The target is the microcin J25-processing protein McjB C-terminal domain-containing protein from Bacillales.

Target sequence: MKKERHSTDREYFTTIHAFVRMMLLNNEFEEAYENIAIHLFPLYASAGQRRAGNIDTYELEQYGKHLYALDEDDHLITSCVSIALTIQSVLFSSGCNADLLIGVKKIDDKLFSHAWVQLENGVSIDPNNKNKDLKVLQTYNMTDYAERWVLSLV

Starting minibinder sequence: MPEKLRKSLKEIREELKKAIKKVKQNKQEKELYRSLQRLAEKADKGETGPEAIEQIIILFRVFRKYADEGDVAESIDDDDDDTKRKKAKRFF

Backbone model:
């Protein structure tokens, strides 16, 4: 049975993106990532299983494509890391666990690097389709911060 | 709409007006509050689903707590936007 997927409001996506940008701009990546995971954990916990697996991932990909298409002086808006992390953050805040992948490949003795999202079922979300033939060097998952989130609840 | 959720939205929208006025020196925090304000306005008009209201409430508590504890302030606009763009280039 084909059922309606849960839609993500564009302003919600924009709000999470603003939060991601604020964290990335003011922190080193690892610290920014931990902060995002811990701050969004209450939303993940609140979502439960009702929304997991039903979120419209095509819609999120289209929102990401829009960010890539912007011609802004603030390159963080169009950066592959900020866009992928925003998609992961929206998924997480809706109860859907996913990985952020950082991959590389060598092109003419130069290193090309890219970031995208991979769902638990193995499907990738990469709005600009640059993830083909990359070697994954780093994988980030927000549920790894569950203990740190629990400890922050005082 | 349940009355409890409408009261919560009203309080959040009022607090956002205050926060936006207070934070005029911190561009990123102001943009965050303005974005949340637009989302709350859409929810009040019924243009989002009912689950969005609970998400807005949680986001507001999280963002306010973070800003009140001062880590957002480390992005203080001592420097212009050019410095912030240079930091951002490190993320690809």
């Amino acid at each position: 049975m084909k059922k309606e997927r849960h839609s993500t409001d564009r302003e919600y996506f924009t709000t999470i993106h603003a939060f991601v940008r604020m964290m990335l701009l003011n922190n080193e990546f690892e610290e920014a990532y931990e902060n995002i995971a811990i701050h969004l954990f209450p939303l993940y916990a609140s979502a439960g299983q009702r929304r997991a697996g039903n979120i419209d991932t095509y819609e999120l990909e289209q929102y990401g494509k829009h960010l890539y298409a912007l011609d802004e002086d603030d390159h963080l808006i169009t950066s592959c890391v900020s866009i992928a992390l925003t998609i992961q953050s929206v998924l997480f805040s809706s109860g859907c666990n996913a990985d952020l992948l950082i991959g590389v490949k060598k092109i003419d003795d130069k290193l090309f690097s890219h970031a995208w999202v991979q769902l638990e079922n193995g499907v990738s979300i990469d709005p600009n389709n640059k993830n083909k033939d990359l070697k994954v060097l780093q994988t980030y998952n927000m549920t790894d911060y569950a203990e740190r989130w629990v400890l922050s609840l005082v | 709409m349940p009355e409890k959720l409408r009261k919560s939205l009203k309080e959040i929208r009022e607090e956002l007006k205050k926060a936006i006025k207070k934070v005029k020196q911190n561009k990123q925090e102001k943009e965050l509050y303005r974005s949340l304000q637009r989302l709350a306005e859409k929810a009040d008009k019924g243009e989002t689903g009912p689950e969005a209201i609970e998400q807005i409430i949680i986001l507001f508590r999280v963002f306010r707590k973070y800003a009140d504890e001062g880590d957002v302030a480390e992005s203080i606009d001592d420097d212009d936007d050019d410095t912030k763009r240079k930091k951002a280039k490190r993320f690809f």

All structures are predictions, and every effect on binding is computed from them rather than measured.

## Trial 1: Leu36His/Lys87Phe

In the binder's second helix, Leu36 rests against the target's Thr15, while Lys87, in the fourth, has no lasting contact. Leu36His/Lys87Phe is predicted to bind far worse, and no reliable complex emerges. A polar imidazole may fit poorly where leucine meets the threonine, although the two replacements are not separated.

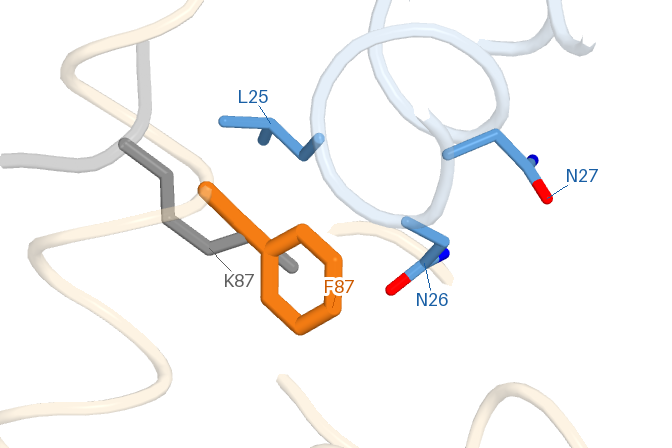
Lys87Phe with the target's Leu25, Asn26 and Asn27, showing the old side chain in gray, the new one in orange and target residues in blue. Throughout, dashed lines are the polar contacts of just the one model drawn; the discussion ignores those that don't recur across predictions.

## Trial 2: Arg38Ser/Val62Leu/Ser75His

The binder's Arg38 forms a salt bridge with the target's Glu11; Val62, in the third helix, touches His39, and Ser75, in a loop, touches Asn26. With all three replaced, the modelled interface deteriorates sharply. The binder cannot be placed with confidence, so the lost charge pair and the two larger side chains all remain possible causes.

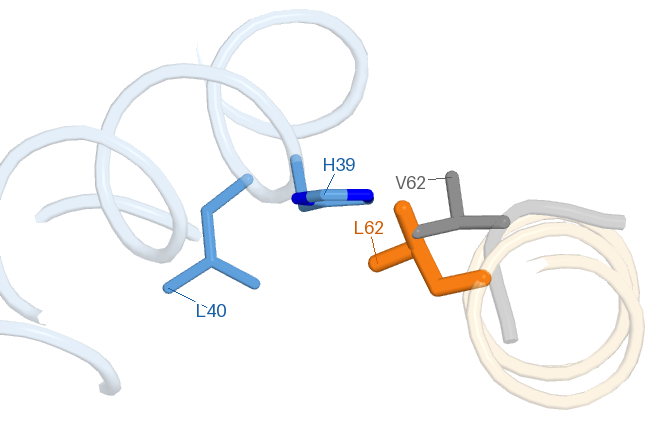
Val62Leu beside the target's His39 and Leu40.

## Trial 3: Ile58Met/Val62Leu/Lys84Arg/Ala88Asp

Ile58 lies on the target's Pro42 and Leu43, and Val62 on His39, while the fourth-helix residues Lys84 and Ala88 meet its Leu25 and Leu76. This variant is predicted to bind worse. In a shifted pose, Met58 additionally reaches the target's Ser46, Leu62 trades His39 for Pro42, and Arg84 and Asp88 lose contact. Leucine may be too bulky for the site beside His39.

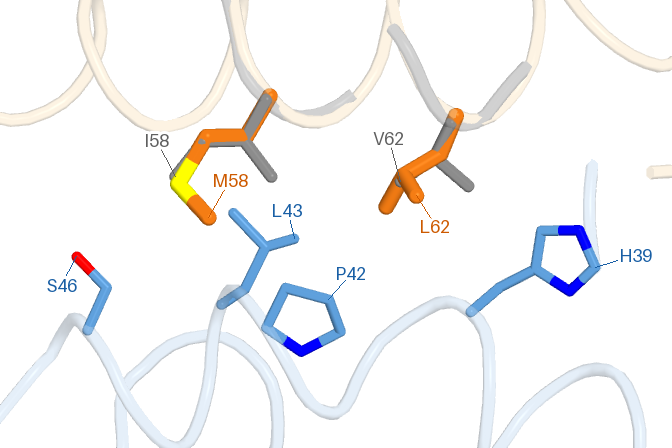
Ile58Met/Val62Leu with the target's His39, Pro42, Leu43 and Ser46.

## Trial 4: Glu29Ala/Lys87Phe/Phe91Gln

Glu29, in the second helix, only grazes the target's Met22. Lys87 has no partner, and Phe91, near the binder's C-terminus, lies against the target's Phe29. The modelled interface improves greatly, making this the best design so far.

None of the new residues contacts the target steadily. The binder repositions, giving up hydrogen bonds between its Ser35 and the target's Thr15, while Glu54 gains one to the target's Ser46 and Val62 reaches Phe19. The benefit may come from reseating the third helix, but the contacts do not reveal which replacement causes it.

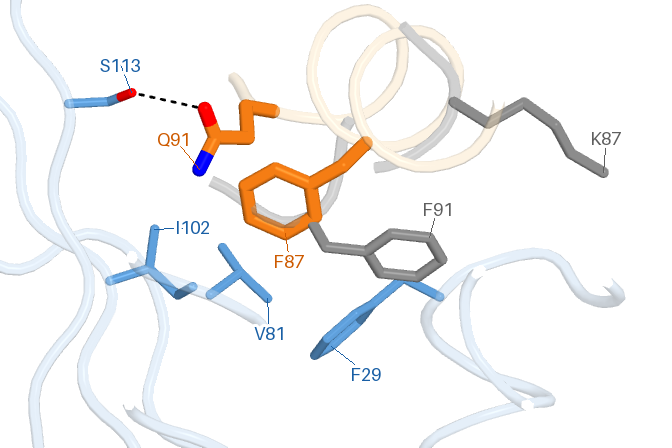
Phe91Gln/Lys87Phe, with the earlier binder overlaid, near the target's Phe29, Val81, Ile102 and Ser113.

## Trial 5: Phe63Thr/Gly70Glu

Both positions belong to the third helix, where Phe63 covers the target's Thr15 and Phe19 and Gly70 makes no stable contact. The pair is predicted to be severely damaging. Thr63 touches Phe19 and Met22, Glu70 finds no partner, and the binder's Leu59 slips from the target's Tyr12 to Phe19. In this setting, removing the ring may leave a space that the neighbouring residues fill poorly.

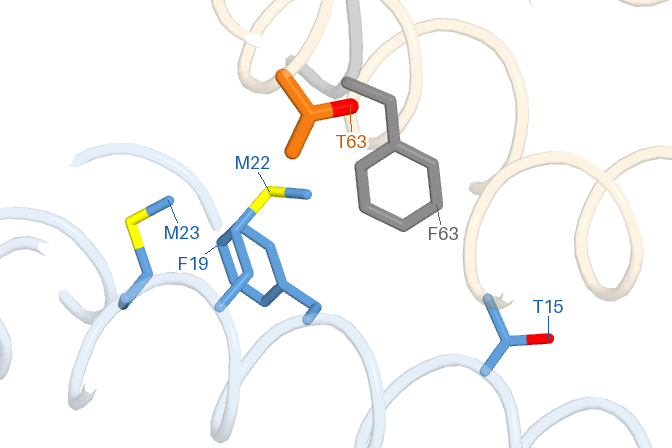
Phe63Thr among the target's Thr15, Phe19, Met22 and Met23.

## Trial 6: Leu32Val/Ser35Met/Ile76Lys/Thr83Glu

In the second helix, Leu32 sits on the target's Ala18, Phe19 and Met22, and Ser35 packs against Thr15 with a backbone hydrogen bond. Ile76 and Thr83 lack steady contacts. Predicted binding is much worse, with no dependable pose. Shortening leucine could loosen its hydrophobic packing, though four simultaneous replacements leave the cause open.

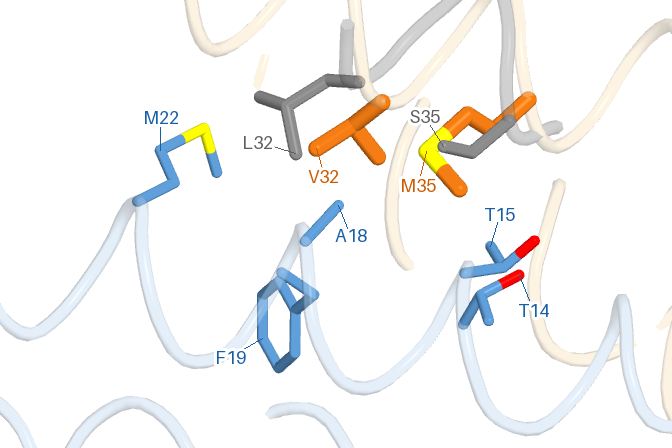
Ser35Met/Leu32Val facing the target's Thr14, Thr15, Ala18, Phe19 and Met22.

## Trial 7: Val62Ala/Tyr66Glu/Gly70Glu/Glu74Phe

Val62 touches the target's Phe19 and His39, and Tyr66, a helical turn away, lies across Met22 and Met23. Neither Gly70 nor the loop residue Glu74 engages the target. The combination is predicted to be advantageous, and all four replacements are carried forward.

Ala62 keeps both partners, while Glu66 touches Met23 and hydrogen-bonds to His39. Positions 70 and 74 remain unengaged, and the binder's Ser35 regains a hydrogen bond to Thr15. A carboxylate is a good acceptor for histidine, and the small alanine may make room for this pairing, but neither is tested alone.

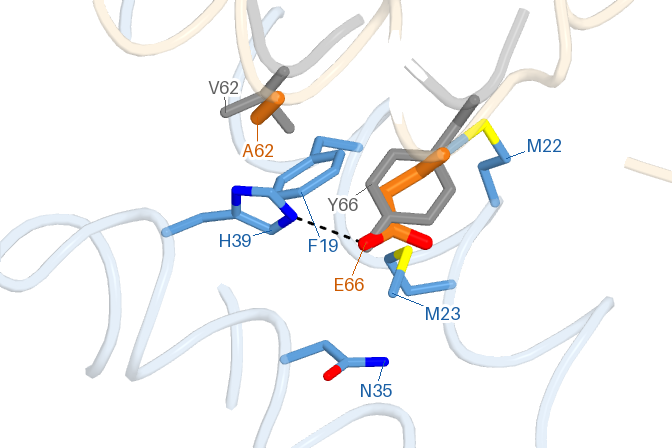
Tyr66Glu/Val62Ala with the target's Phe19, Met22, Met23, Asn35 and His39.

## Trial 8: Lys42Arg/Ile56Val

Lys42, in the second helix, forms a salt bridge with the target's Asp9, whereas Ile56, in the third, has no regular partner. These replacements are predicted to be tolerated, with essentially no change, and are not adopted. Arg42 preserves the salt bridge and also touches Glu11, while Val56 stays out of contact. Either positive side chain appears to suit this acidic patch.

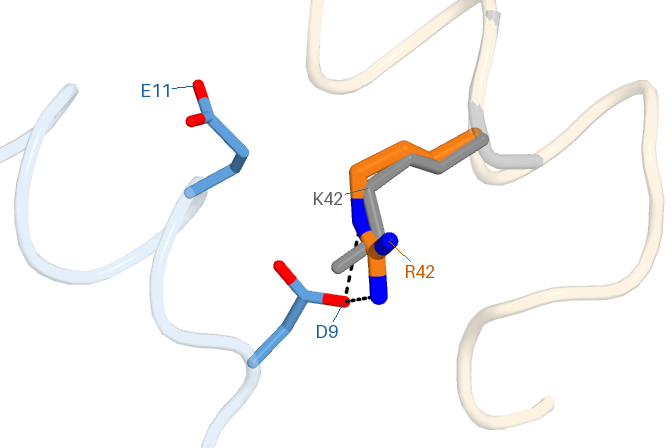
Lys42Arg next to the target's Asp9 and Glu11.

## Trial 9: Ser35Thr/Glu54Gln/Ile58Leu/Ala67Leu

Ser35 hydrogen-bonds to the target's Thr15. Along the third helix, Glu54 touches Leu43 and bonds to Ser46, Ile58 meets Pro42 and Leu43, and Ala67 brushes Met22. The modelled interface deteriorates drastically, leaving no trustworthy pose. Three of the replacements are chemically mild, but altered branching, a weaker hydrogen-bond acceptor and extra bulk at position 67 could together spoil a close fit.

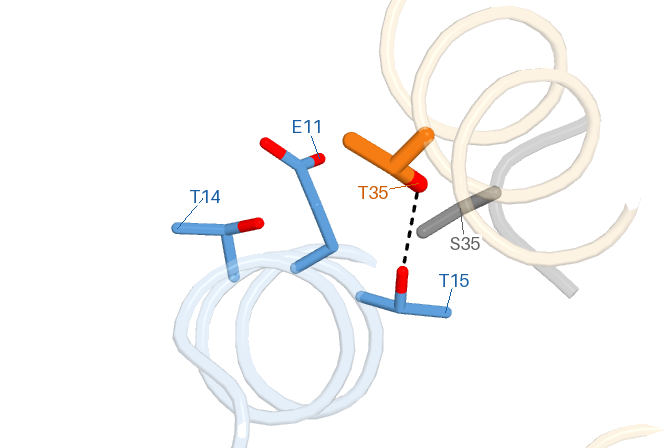
Ser35Thr near the target's Glu11, Thr14 and Thr15.

## Trial 10: Leu32Val/Lys42Arg

Leu32 spans the target's Ala18, Phe19 and Met22, and Lys42 pairs with Asp9. The variant is predicted to bind worse than the best design so far. As the pose shifts, Val32 loses Phe19, while Arg42 behaves as in trial 8. Because arginine was tolerated there, valine is the likely cause: it is shorter and less favourable in a helix than leucine.

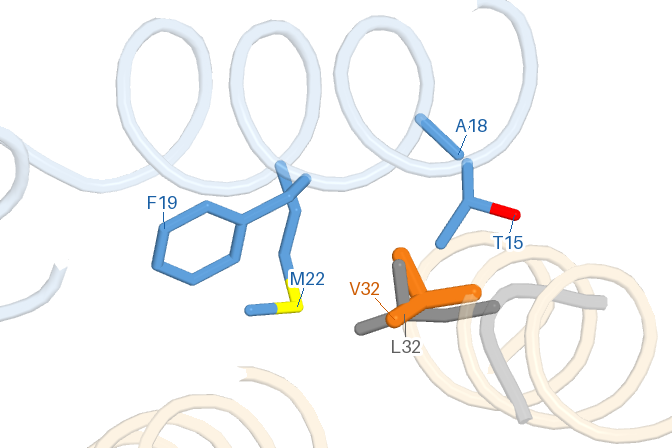
Leu32Val opposite the target's Thr15, Ala18, Phe19 and Met22.

## Trial 11: Leu9Ile/Leu32Val/Ser35Met/Glu66Met

Leu9, in the first helix, has no steady target contact. Leu32 occupies the hydrophobic patch around the target's Phe19, Ser35 bonds to Thr15, and Glu66 touches Met23 and bonds to His39. A large loss of binding is predicted.

Ile9 stays unengaged, and Val32 this time keeps all three of leucine's partners. Met35 lies on the target's Thr14 and Thr15, and Met66 on Phe19, Met22 and Met23. The hydrogen bonds from binder positions 35, 54 and 66 all disappear. Added hydrophobic contact apparently cannot offset these losses together with the shorter residue at position 32.

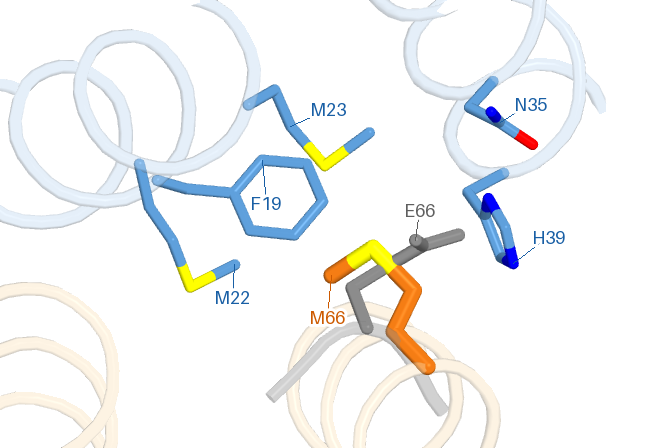
Glu66Met with the target's Phe19, Met22, Met23, Asn35 and His39.

## Trial 12: Leu36Ser/Leu59Gln/Lys65His

Leu36 contacts the target's Thr15, while in the third helix Leu59 nestles against Tyr12 and Ile16 and Lys65 rests on His39. This set is predicted to be highly damaging, and the complex is no longer modelled with confidence. Making two interface leucines polar probably removes hydrophobic packing, although His65 may also contribute.

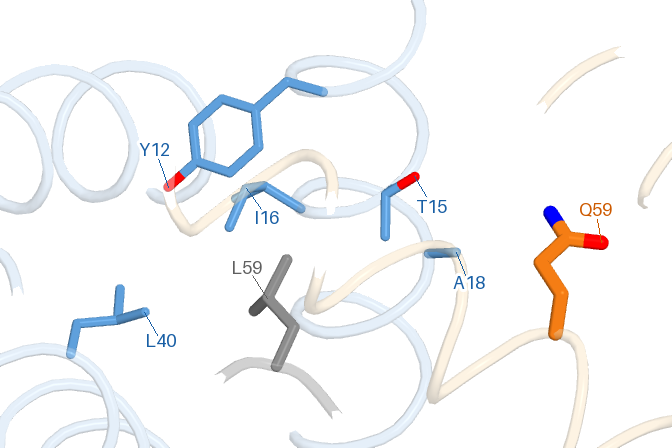
An overlay of Leu59Gln with the target's Tyr12, Thr15, Ile16, Ala18 and Leu40.

## Trial 13: Glu51Thr/Phe63Asn/Glu66Tyr/Phe92Lys

Glu51, in the third helix, forms a salt bridge with the target's Arg51. Phe63 covers Thr15 and Phe19, Glu66 bonds to His39, and the terminal Phe92 has no stable partner. The resulting binder is predicted to bind far worse.

Thr51 merely skims the target's Arg50, Asn63 retains only Phe19, Tyr66 returns to Met22 and Met23, and Lys92 stays free. The binder's Glu54 also loses its bond to Ser46. Giving up three polar anchors along one helix plausibly accounts for much of the decline.

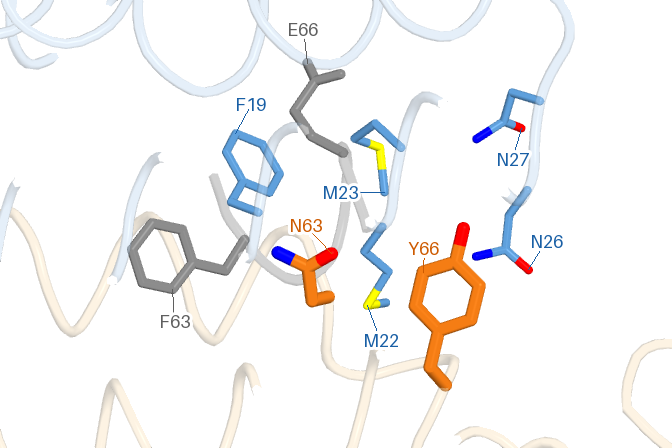
Glu66Tyr/Phe63Asn, with the earlier binder overlaid, beside the target's Phe19, Met22, Met23, Asn26 and Asn27.

## Trial 14: Leu32Phe/Arg38Pro/Glu54Leu/Ala67Trp

Leu32 fits against the target's Ala18, Phe19 and Met22, Arg38 pairs with Glu11, Glu54 bonds to Ser46, and Ala67 lightly touches Met22. Here the modelled interface deteriorates so severely that no credible pose remains. Proline tends to disrupt helices, leucine cannot replace glutamate's hydrogen bond, and two added aromatic side chains may crowd the Met22 region; any of these could be responsible.

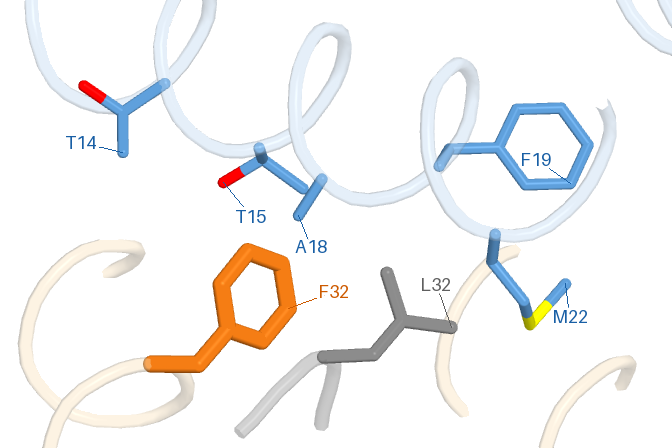
An overlay of Leu32Phe with the target's Thr14, Thr15, Ala18, Phe19 and Met22.

## Trial 15: Ser35Met/Phe63Thr

Ser35 hydrogen-bonds to the target's Thr15, and Phe63 meets Thr15 and Phe19 from the neighbouring helix. Together, the replacements are predicted to bind better, and both are kept.

Met35 extends over the target's Thr14, Thr15 and Ala18, while Thr63 only grazes Phe19 and Met22. The binder's Leu32 and Leu39 now reach Thr15, and Lys42 gains a salt bridge to Glu11 as Arg38 loses its packing there. Removing the ring may let the second helix settle closer, with methionine restoring hydrophobic contact. Context evidently matters: the unfavourable trials with Met35 also had Val32, and the one with Thr63 still had Ser35, Val62 and Tyr66.

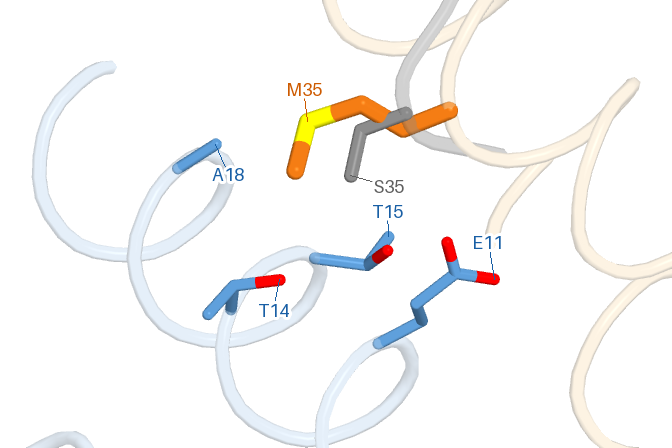
Ser35Met against the target's Glu11, Thr14, Thr15 and Ala18.

## What the predictions favour

The best design overall combines the replacements of trials 4, 7 and 15. It has a confidently modelled interface and is predicted to bind far better than the starting design.

Final sequence: MPEKLRKSLKEIREELKKAIKKVKQNKQAKELYRMLQRLAEKADKGETGPEAIEQIIILFRATRKEADEEDVAFSIDDDDDDTKRKFAKRQF

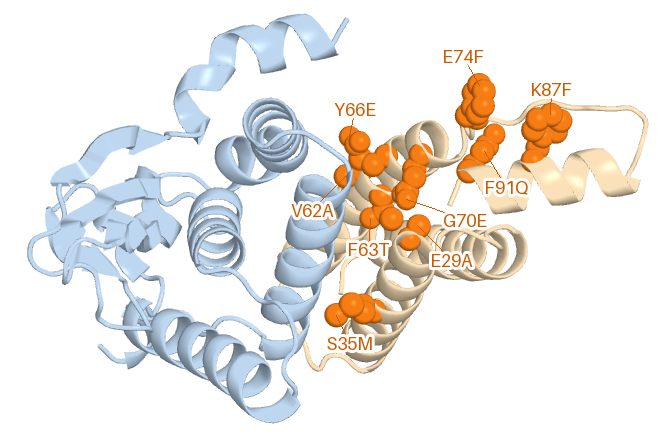
The final complex, with the target in pale blue, the binder in pale orange and side chains that differ from the start as orange spheres.

The predictions favour a binder whose second and third helices lay aliphatic side chains on the target's helical surface. Leu32 covers the target's Ala18, Phe19 and Met22; Met35, Leu36 and Leu39 surround Thr15; Leu59 meets Tyr12, Ile16 and Phe19; and Ile58 rests on Pro42 and Leu43. A small residue suits binder position 62, and threonine suits position 63 when accompanied by Met35.

Around this core, the models favour polar partners: lysine or arginine at binder position 42 for the target's Asp9, and glutamates at positions 51, 54 and 66 for its Arg51, Ser46 and His39. The best-supported replacement to avoid is valine at position 32. Polar residues at 36 and 59, leucine at 62, bulk at 67, proline at 38 and loss of the interface glutamates also accompany worse predicted binding, although each was seen only alongside other replacements.